Client: I have a target, a bacterial DUF5666 domain-containing protein, and an antibody Fv as the starting binder. I want to learn which edits improve it.
Target sequence: MQRLTLFAAGLVLSTGALAHHGWSEYQSDKPLDLSGTIEQAGYEQPHGFVRLKTADNKTWLVVLAPPSRMESRGLAREMLKPGQRATVHGYPHRSKSDELRAENITIEGKKTELR
Starting VH and VL: VH: EVQLVESGGGLVQPGGSLRLSCAASGFTYTNGNFHWVRQAPGKGLEWVASIQPVLEEAYYADSVKGRFTISADTSKNTAYLQMNSLRAEDTAVYYCARPHDPGSISWAYWGQGTLVTVSS VL: DIQMTQSPSSLSASVGDRVTITCRASQSISNYLAWYQQKPGKAPKLLIYSASKLQSGVPSRFSGSRSGTDFTLTISSLQPEDFATYYCQQDYGLPFTFGQGTKVEIK

The predicted pose of the binder on its target:
């Protein structure tokens, strides 16, 4: 059995069994629409992400798709940058109150399907 | 100055364990991704494992799944590779690599590598 | 898995020569291909990313191109410091995979 190590000041996770973003980890019966400004973005394997600051001053971690899927569906890396406005439709995590997995994202009127 | 430094390599018997470290300094972000790549003597490059601390995700090559565990401590900007049940074919120089920030996909930065030798 | 087939496995060339190295992906990978240079006892050094974009600090004699699933690294006028092994790598999908390498030697 592999030992997982977690530190209070930073997140240290070993992986495989615990570090997944499968759709079953999210509440598919409780969709949310979020609009806000991107504070940070990631565009590399295994999943892209944005940290989206909404009008109520809450920052959501929004899980996106792998770069290959985003690219093939027209969501280029340059579209995901700090300061960019975005709208996401997705499902909140079952246990993490500030995490959502996006089914789609809209930037400058262009909707990209991520599932 | 941006720098990656691997450590923890050495000589170990088959079935043994080693823990490698990759310390990053000079980067703007402390939550950037890390990649481990190995190179057996006289051979090409082989991806081993990757971790994305922001999403708490890690992925492994099939050749190491179940034996190796990648982790990161973002407070120290350091990644680790715990290697268990080592085999002779794991003998290699182990490099860590990473992009400059989470938005980059190019692996612009590489450490100098640390040698792992698995031998009786 | 996405296989990267690199050719040739080695070549001999003289300073000043134009050198071309090819890498073929087993499926479409868009522009998600990098080229690395590696000298003996040293870490790989990124030369080209996104198939054709030159990494900062890399001499302009290096260039990359794509035609479908075929990718090419070109050195327009080989210099003494360019004798090394070159690898392509796809970063389109997991597992990440490298070509087997091309050793460029002095003729």
């Amino acid at each position: 059995m592999q030992r997982l190590t977690l530190f209070a000041a930073g997140l240290v996770l070993s992986t495989g069994a615990l570090a997944h973003h499968g759709w079953s980890e999210y509440q598919s019966d409780k969709p949310l629409d979020l609009s806000g400004t991107i504070e940070q973005a990631g565009y590399e394997q295994p999943h892209g992400f944005v940290r989206l600051k909404t009008a109520d001053n809450k920052t959501w971690l929004v899980v996106l798709a792998p770069p290959s899927r985003m690219e093939s569906r027209g969501l280029a890396r340059e579209m995901l940058k700090p300061g960019q406005r975005a709208t996401v439709h997705g499902y909140p995590h079952r246990s993490k109150s500030d995490e959502l997995r996006a089914e789609n994202i809209t930037i400058e009127g262009k909707k990209t399907e991520l599932r | 100055e941006v720098q990656l430094v691997e450590s923890g390599g050495g000589l170990v018997q088959p079935g043994g364990s080693l823990r490698l470290s990759c310390a990053a300094s000079g980067f703007t972000y402390t939550n950037g991704n890390f990649h481990w790549v190995r190179q057996a003597p006289g051979k090409g490059l082989e991806w081993v494992a990757s971790i994305q601390p922001v999403l708490e995700e890690a992925y492994y090559a099939d050749s190491v799944k179940g034996r190796f565990t990648i982790s990161a401590d973002t407070s120290k900007n350091t990644a680790y590779l715990q290697m268990n049940s080592l085999r002779a074919e794991d003998t290699a120089v182990y490099y860590c690599a990473r992009p400059h920030d989470p938005g980059s996909i190019s692996w612009a930065y590489w450490g100098q590598g640390t040698l792992v030798t698995v031998s009786s | 898995d996405i296989q990267m087939t690199q050719s040739p496995s080695s070549l001999s060339a003289s300073v000043g020569d134009r050198v071309t190295i090819t890498c073929r992906a087993s499926q479409s990978i868009s522009n998600y291909l990098a080229w690395y240079q590696q000298k003996p006892g040293k870490a790989p050094k990124l030369l080209i990313y996104s198939a054709s974009k030159l990494q900062s600090g890399v001499p302009s004699r290096f260039s990359g191109s794509r035609s479908g699933t075929d990718f090419t690294l070109t050195i327009s006028s080989l210099q003494p410091e360019d004798f090394a092994t070159y690898y392509c790598q796809q970063d389109y999908g997991l597992p990440f995979t490298f070509g087997q390498g091309t050793k460029v030697e002095i003729k």
How does the starting design sit, and how far can I trust the picture?

Consultant: Residues are numbered sequentially along each chain, not by an antibody scheme. VH covers most of the site. In CDR-H2, VH Leu55 packs into a greasy patch formed by the target's His21, His47, Phe49, Leu61 and Val63, while VH Glu56 forms a salt bridge with the target's Lys96. VH Asn33 in CDR-H1 hydrogen-bonds to the target's Glu44. In CDR-H3, VH Pro102 pairs backbone to backbone with the target's Tyr43, and the backbone of VH Gly103 bonds to the target's Arg77. VL takes the neighbouring edge: Tyr32 lies on the target's Pro67 and Glu71, Tyr92 on Ser68, and Leu94 and Phe96 on Gln45. Structures and effects alike are computed, not measured: each effect reflects how a structure prediction model rates the interface. The best design so far is the incumbent, and each trial is compared with it.

Client: The first trial is VL Leu94→Tyr, in CDR-L3. What happens?

Consultant: The predicted effect is negative, and large, so the incumbent stays. VL Leu94 packs on the target's Gln45 and Pro46. With Tyr there, the model no longer settles on a binding pose it trusts, so there are no new contacts to read. Perhaps the bulkier, polar-tipped ring is poorly accommodated here, but without a reliable pose that is only a guess.

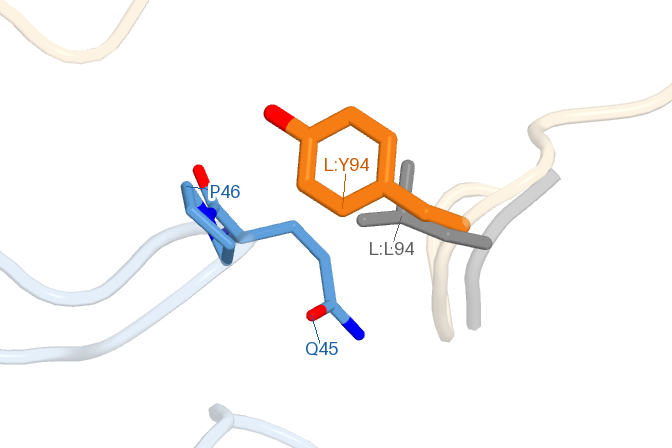
VL Leu94→Tyr beside the target's Gln45 and Pro46, with the old side chain gray, the new one orange and target residues blue; the variant is laid onto the earlier design's pose. Dashes in these pictures mark polar contacts in a single prediction; the discussion ignores those that don't recur across predictions.

Client: Next, VH Leu55→Val in CDR-H2. It is a small change between two hydrophobic residues. Does it matter?

Consultant: It comes out behind in the prediction, and Leu55 is kept. VH Leu55 touches five target residues, His21, His47, Phe49, Leu61 and Val63, and its backbone bonds to His21. VH Val55 packs only on Val63. The pose shifts too: VH Tyr59 gains a hydrogen bond to the target's His47, while VH Glu57 loses its packing on His21. The likely reason is size, since the shorter side chain fills less of the greasy patch.

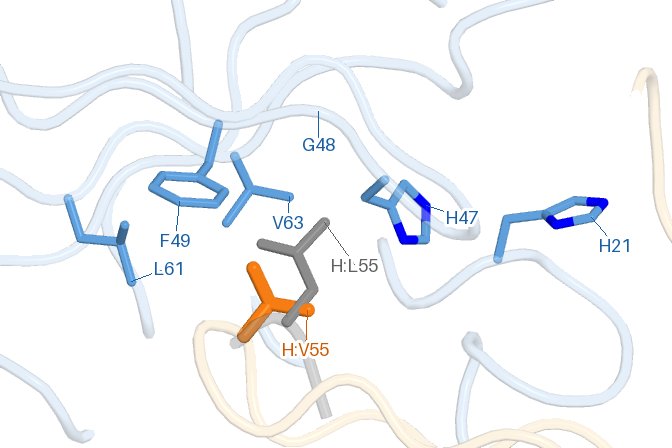
VH Leu55→Val near the target's His21, His47, Phe49, Leu61 and Val63.

Client: Now CDR-H3: VH Gly103→Met, which puts a side chain where there was none.

Consultant: This edit is expected to enhance affinity, and it becomes part of the new incumbent. VH Gly103 offers only a backbone hydrogen bond to the target's Arg77. VH Met103 keeps that bond and also packs on the target's Ala41, Gly42, Tyr43 and Arg77. VH Leu55 loses its contact with Phe49 in the process. The gain probably comes from the added nonpolar surface.

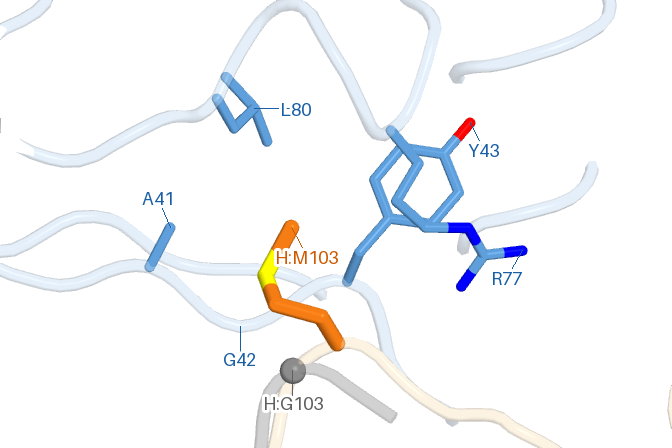
VH Gly103→Met near the target's Ala41, Gly42, Tyr43 and Arg77.

Client: With Met103 in place, the next trial is VH Ile51→Val, at the start of CDR-H2.

Consultant: The predicted effect is neutral, and the incumbent is unchanged. VH Ile51 has no steady contact with the target. VH Val51 picks up packing on the target's Phe7 as the pose shifts, yet that brings no predicted benefit. The two side chains are close in size and both greasy, which may be why little changes.

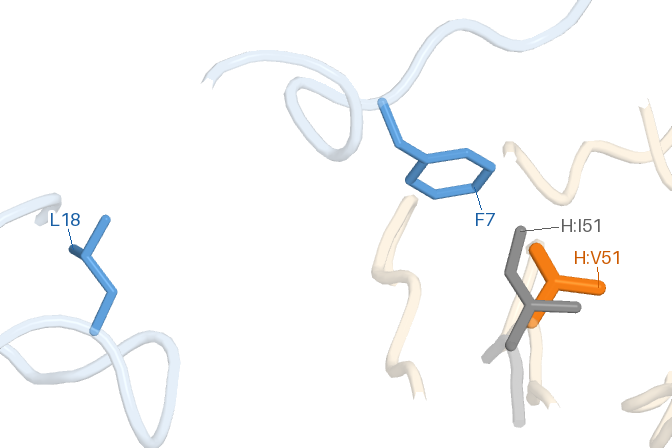
VH Ile51→Val near the target's Phe7 and Leu18.

Client: Back to the new methionine: VH Met103→Ile. Is any greasy side chain good enough there?

Consultant: Apparently not, as this one comes out behind in the prediction and Met103 stays. VH Ile103 still packs on the target's Ala41, Gly42 and Tyr43, but loses both the packing on Arg77 and the backbone hydrogen bond to it. Elsewhere, VH Asn33 gains packing on the target's Glu44 and VH Leu55 regains Phe49, while the backbone of VL Asp91 lets go of Gln45. The longer, unbranched Met probably reaches more of this surface than Ile does.

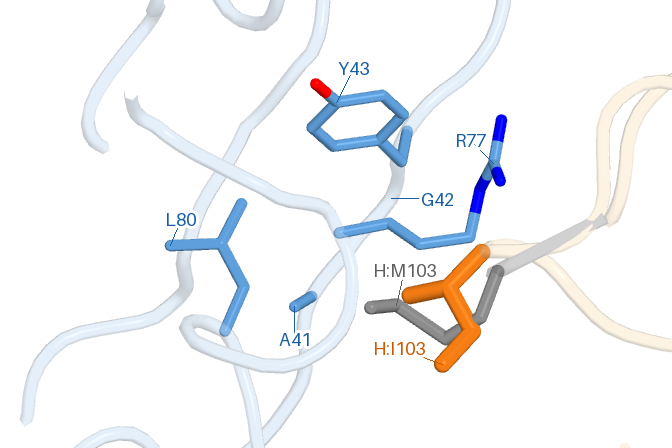
VH Met103→Ile near the target's Ala41, Gly42, Tyr43 and Arg77.

Client: On the light chain, VL Phe96→Leu in CDR-L3 trades an aromatic ring for a smaller side chain.

Consultant: It is expected to leave affinity about where it was, so Phe96 remains. VL Phe96 packs on the target's Gln45, and VL Leu96 makes no steady contact. As the pose shifts, VH Asn33 packs on the target's Glu44 and VH Glu57 on Pro46, while VH Ile105 comes away from Pro67. These gains may offset the losses, which would make the ring useful but not essential.

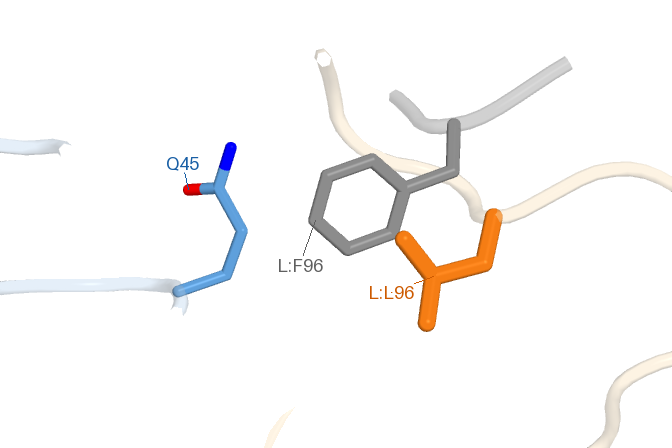
VL Phe96→Leu beside the target's Gln45.

Client: What about VL Ser30→Leu in CDR-L1?

Consultant: The prediction shows no real difference, and the edit is not carried forward. VL Ser30 only grazes the target's Glu71, and VL Leu30 only grazes Ser68. The surface nearby is polar, which probably gives a greasy side chain little to hold.

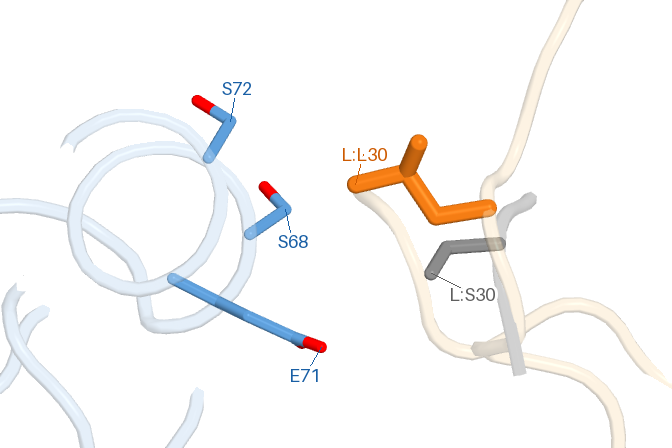
VL Ser30→Leu near the target's Ser68, Glu71 and Ser72.

Client: The next trial removes a charge: VH Glu56→Val in CDR-H2.

Consultant: Here too the predicted effect is neutral, and Glu56 stays. VH Glu56 forms a salt bridge with the target's Lys96. VH Val56 gives that up and packs on the target's Leu13. Nearby, the hydrogen bond to the target's Glu44 passes from VH Asn33 to VH Gln52. One plausible reading is that greasy contact makes up for the lost charge pair.

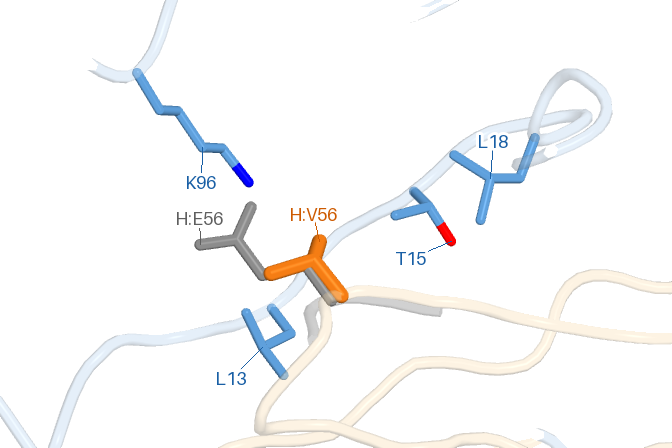
VH Glu56→Val near the target's Leu13, Thr15, Leu18 and Lys96.

Client: VL Leu94→Tyr comes round again, this time with Met103 present. Same answer?

Consultant: No, this time it comes out level with the incumbent in the prediction, though Leu94 is still kept. The model now gives a usable pose, in which packing on the target's Pro46 is exchanged for packing on Gln45. VH Asn31 gains a hydrogen bond to the target's Gln40, while VH Asn33 loses one to the backbone of Gln45. The contacts don't explain why the two trials differ so much, so the earlier large penalty shouldn't be read as a fixed rule against Tyr.

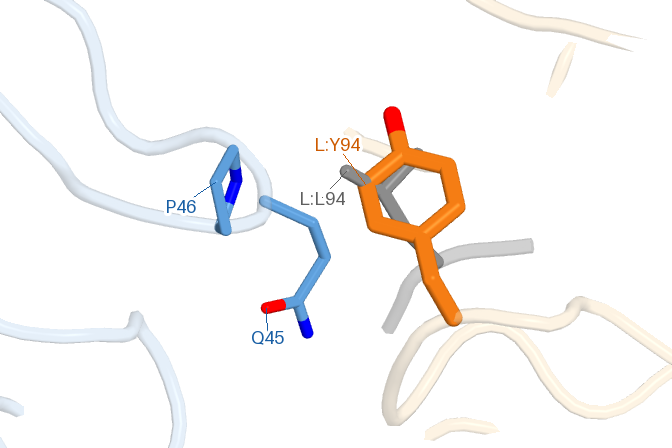
VL Leu94→Tyr beside the target's Gln45 and Pro46, in the design carrying VH Met103.

Client: Now four edits at once, all in VH: Asn33→Ser + Val54→Ile + Leu55→Pro + Ile105→Thr.

Consultant: Together they are expected to reduce affinity, and none is kept. VH Ser33 holds the hydrogen bond to the target's Glu44 but loses the one to the backbone of Gln45. VH Ile54 still packs on Phe49 and Leu61, and VH Thr105 still packs on Pro67. VH Pro55 touches His47 and Val63 but no longer Leu61, and the salt bridge from VH Glu56 to Lys96 disappears. The lost polar contacts may contribute, but the trial can't assign blame to any one edit.

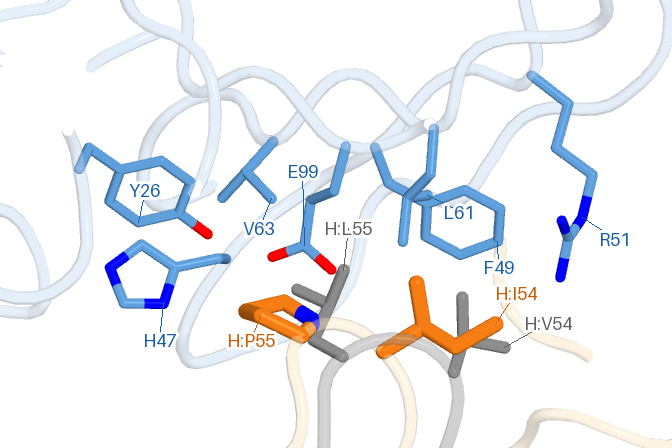
Two of the trial's edits, VH Leu55→Pro and VH Val54→Ile, near the target's His47, Phe49, Leu61 and Val63.

Client: Another set of four: VH Glu57→Pro + VL Asp91→Leu + VL Tyr92→Gly + VL Leu94→Ile.

Consultant: This set comes out behind in the prediction, so the incumbent stands. VH Glu57 hydrogen-bonds to the target's His47 and packs on His21, whereas VH Pro57 only brushes Pro46. VL Leu91 loses the backbone bond to Gln45. VL Gly92 keeps its backbone bond to Gln45 but loses both the bond to Ser68 and the packing there. VL Ile94 still packs on Pro46. Losing polar contacts and an aromatic ring together is a likely cause, though the shares can't be separated.

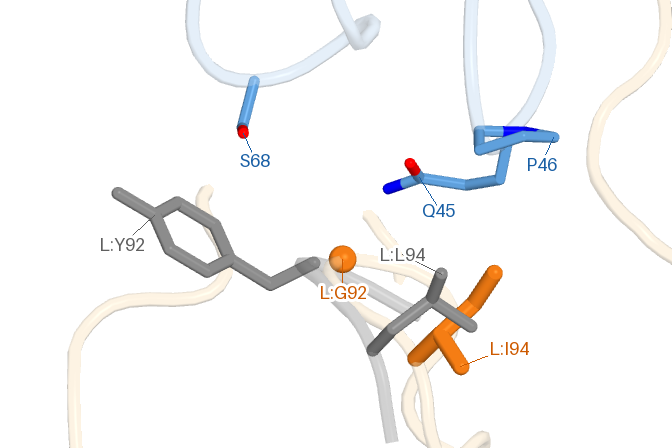
VL Tyr92→Gly and VL Leu94→Ile, two of the trial's edits, near the target's Gln45, Pro46 and Ser68.

Client: Then a single edit, VH Leu55→Ala, cutting that side chain down further than Val did.

Consultant: The predicted effect is negative, and Leu55 stays. In the incumbent, VH Leu55 packs on the target's Leu61 and Val63. VH Ala55 makes only faint contact with them. VH Pro102 picks up packing on Phe49, but VH Asn33 loses its hydrogen bond to Glu44. As with Val, the simplest inference is that too little greasy bulk is left to fill the patch.

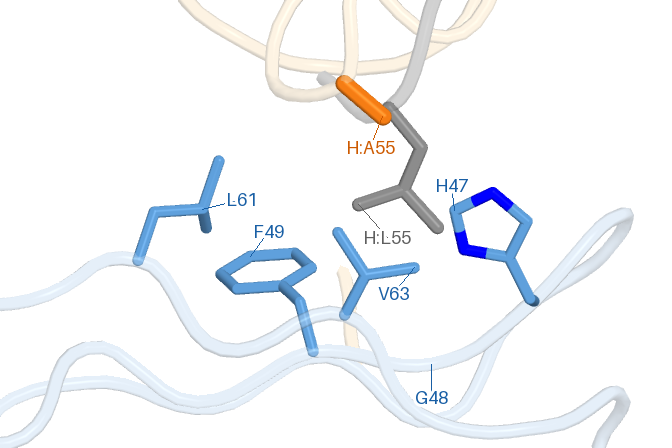
VH Leu55→Ala near the target's His47, Phe49, Leu61 and Val63.

Client: One more group: VH Pro99→Leu + VL Ser30→Leu + VL Tyr92→Pro + VL Gly93→Thr.

Consultant: As a group they are expected to reduce affinity, and the incumbent holds. VH Leu99 gains packing on the target's Glu44. VL Leu30 and VL Thr93 make only faint contacts, as the residues they replace do. VL Pro92 keeps the backbone bond to Gln45 but loses the bond and packing at Ser68. The pose shift also costs VL Tyr32 its hold on Pro67, and VH Ile105 its packing there. The loss of aromatic surface at VL 92 may matter, but this trial doesn't isolate it.

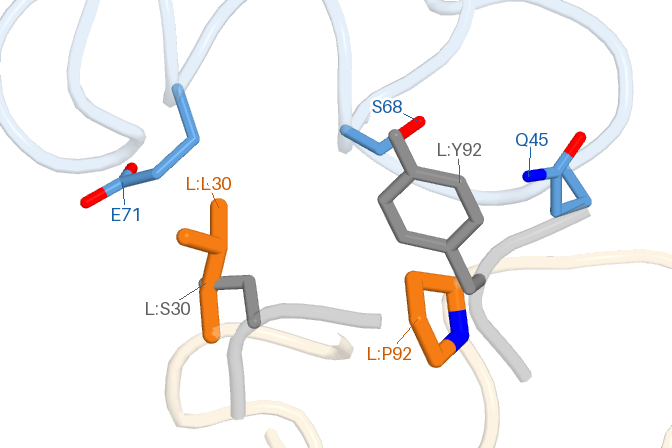
VL Tyr92→Pro and VL Ser30→Leu, two of the trial's edits, near the target's Gln45, Ser68 and Glu71.

Client: Back in CDR-H3, next to Met103: VH Pro102→Met.

Consultant: It comes out ahead in the prediction, and the incumbent now carries Met102 alongside Met103. VH Pro102 contributes a backbone-to-backbone hydrogen bond with the target's Tyr43. VH Met102 keeps it and adds packing on Glu44 and Phe49. The likely benefit is a longer nonpolar side chain covering more of the target, with the backbone pairing intact.

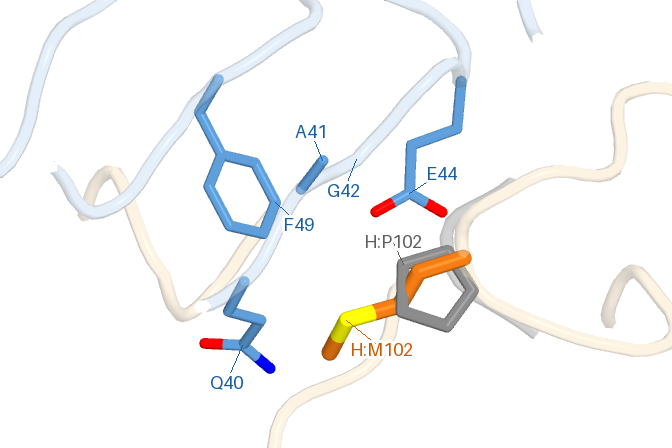
VH Pro102→Met near the target's Gln40, Glu44 and Phe49.

Client: The next trial spans both chains: VH Asn33→Ser + VH Val54→Ile + VL Tyr32→Trp + VL Tyr92→His.

Consultant: The set is predicted to make no clear difference, so none of it is adopted. VH Ser33 bonds to the target's Glu44 instead of the backbone of Gln45. VH Ile54 keeps Phe49 but exchanges Leu61 for Arg51. VL Trp32 keeps its packing on Pro67, Ser68 and Glu71 and its hydrogen bond to Glu71, losing only the bond to the backbone of Pro67. VL His92 retains all of Tyr92's contacts. Much of the chemistry is conserved, which may be why the result is flat.

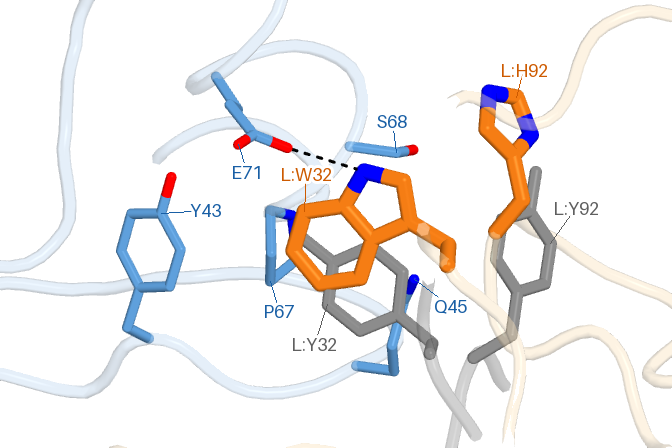
VL Tyr32→Trp and VL Tyr92→His, two of the trial's edits, near the target's Gln45, Pro67, Ser68 and Glu71.

Client: And this combination: VH Tyr29→Ile + VH Asn33→Thr + VH Ala58→Thr + VL Tyr32→Trp?

Consultant: The predicted effect is positive, and all four edits enter the incumbent. VH Ile29 and VH Thr58 make no steady contact with the target, and neither do the residues they replace. VH Thr33 gives up a hydrogen bond to the backbone of Gln45 and packs on Glu44. VL Trp32 makes the same contacts as in the previous trial. Around them, VH Gln52 gains a hydrogen bond to Glu44, VH Leu55 regains Phe49, and VH Met102 reaches Gln40. These added contacts could account for the gain, but no single edit can claim it.

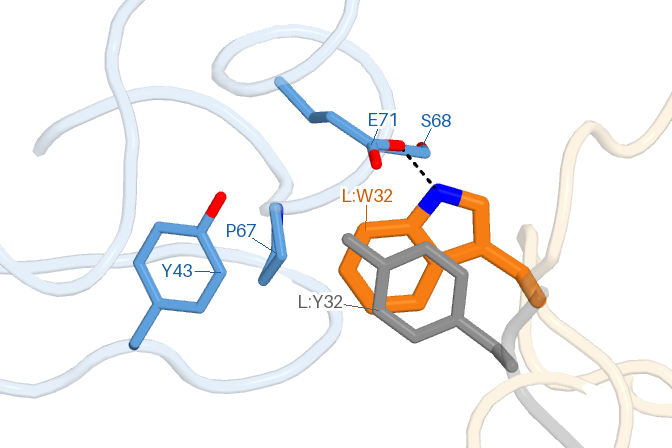
VL Tyr32→Trp, one of the trial's four edits, near the target's Pro67, Ser68 and Glu71.

Client: Now VH Gln52→Val in CDR-H2, a polar side chain replaced by a greasy one.

Consultant: This comes out behind in the prediction, and Gln52 is retained. VH Gln52 hydrogen-bonds to the target's Glu44 and to the backbone of His47, and packs on Pro46. VH Val52 keeps only the packing on Pro46. The backbone of VH Thr33 gains a bond to Glu44, which evidently doesn't compensate. The natural inference is that Val cannot replace the hydrogen bonds of an amide side chain.

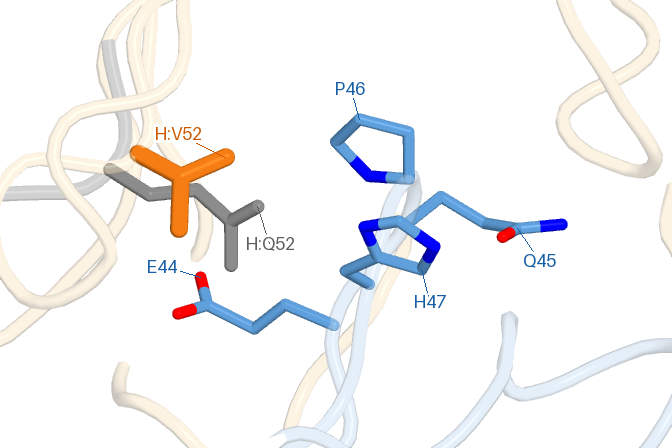
VH Gln52→Val near the target's Glu44, Pro46 and His47.

Client: So which design is the overall best?

Consultant: It is the incumbent from the four-edit combination before that last trial. It carries VH Tyr29→Ile + Asn33→Thr + Ala58→Thr + Pro102→Met + Gly103→Met and VL Tyr32→Trp, and is predicted to be far better than the starting design. Whether it really binds is unknown.
Final VH and VL: VH: EVQLVESGGGLVQPGGSLRLSCAASGFTITNGTFHWVRQAPGKGLEWVASIQPVLEETYYADSVKGRFTISADTSKNTAYLQMNSLRAEDTAVYYCARPHDMMSISWAYWGQGTLVTVSS VL: DIQMTQSPSSLSASVGDRVTITCRASQSISNWLAWYQQKPGKAPKLLIYSASKLQSGVPSRFSGSRSGTDFTLTISSLQPEDFATYYCQQDYGLPFTFGQGTKVEIK

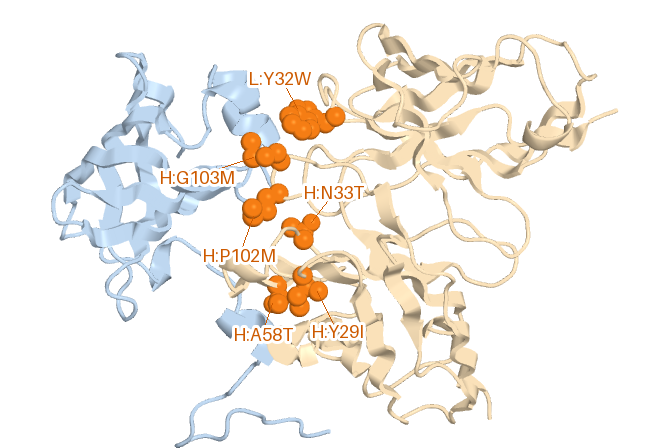
The whole final complex, target pale blue and binder pale orange, with the side chains that differ from the start as orange spheres.

Client: What does this target want from a binder?

Consultant: The predictions favor a greasy centre with polar contacts around it. VH 55 needs the full bulk of Leu for the patch around the target's Phe49, Leu61 and Val63: Val and Ala both fall behind, and Pro appears only in a losing group. VH 102 and 103 favor long, flexible, nonpolar side chains. Met beats Pro at the first and Gly at the second, where Ile also trails Met. VH 52 should keep a side chain that can hydrogen-bond to Glu44 and the backbone of His47, as Gln does.

Other lessons are softer. VL 32 suits a large aromatic that can also hydrogen-bond to Glu71; Trp is in the winning combination but also in a neutral one, so its own share is unknown. The same caution covers small polar residues at VH 33, beside Glu44. At VL 92, Tyr or His keeps the contacts with Ser68, while Gly and Pro lose them, each within a losing group. VL 94 is happiest left as Leu, since Tyr ranges from harmful to neutral depending on the background. VH 51, VH 56, VL 30 and VL 96 tolerate the single edits tried, so even the salt bridge to Lys96 looks dispensable on its own. The main things to avoid are trimming VH Leu55, shortening or branching the side chain at VH 103, and giving up the hydrogen bonds of VH Gln52.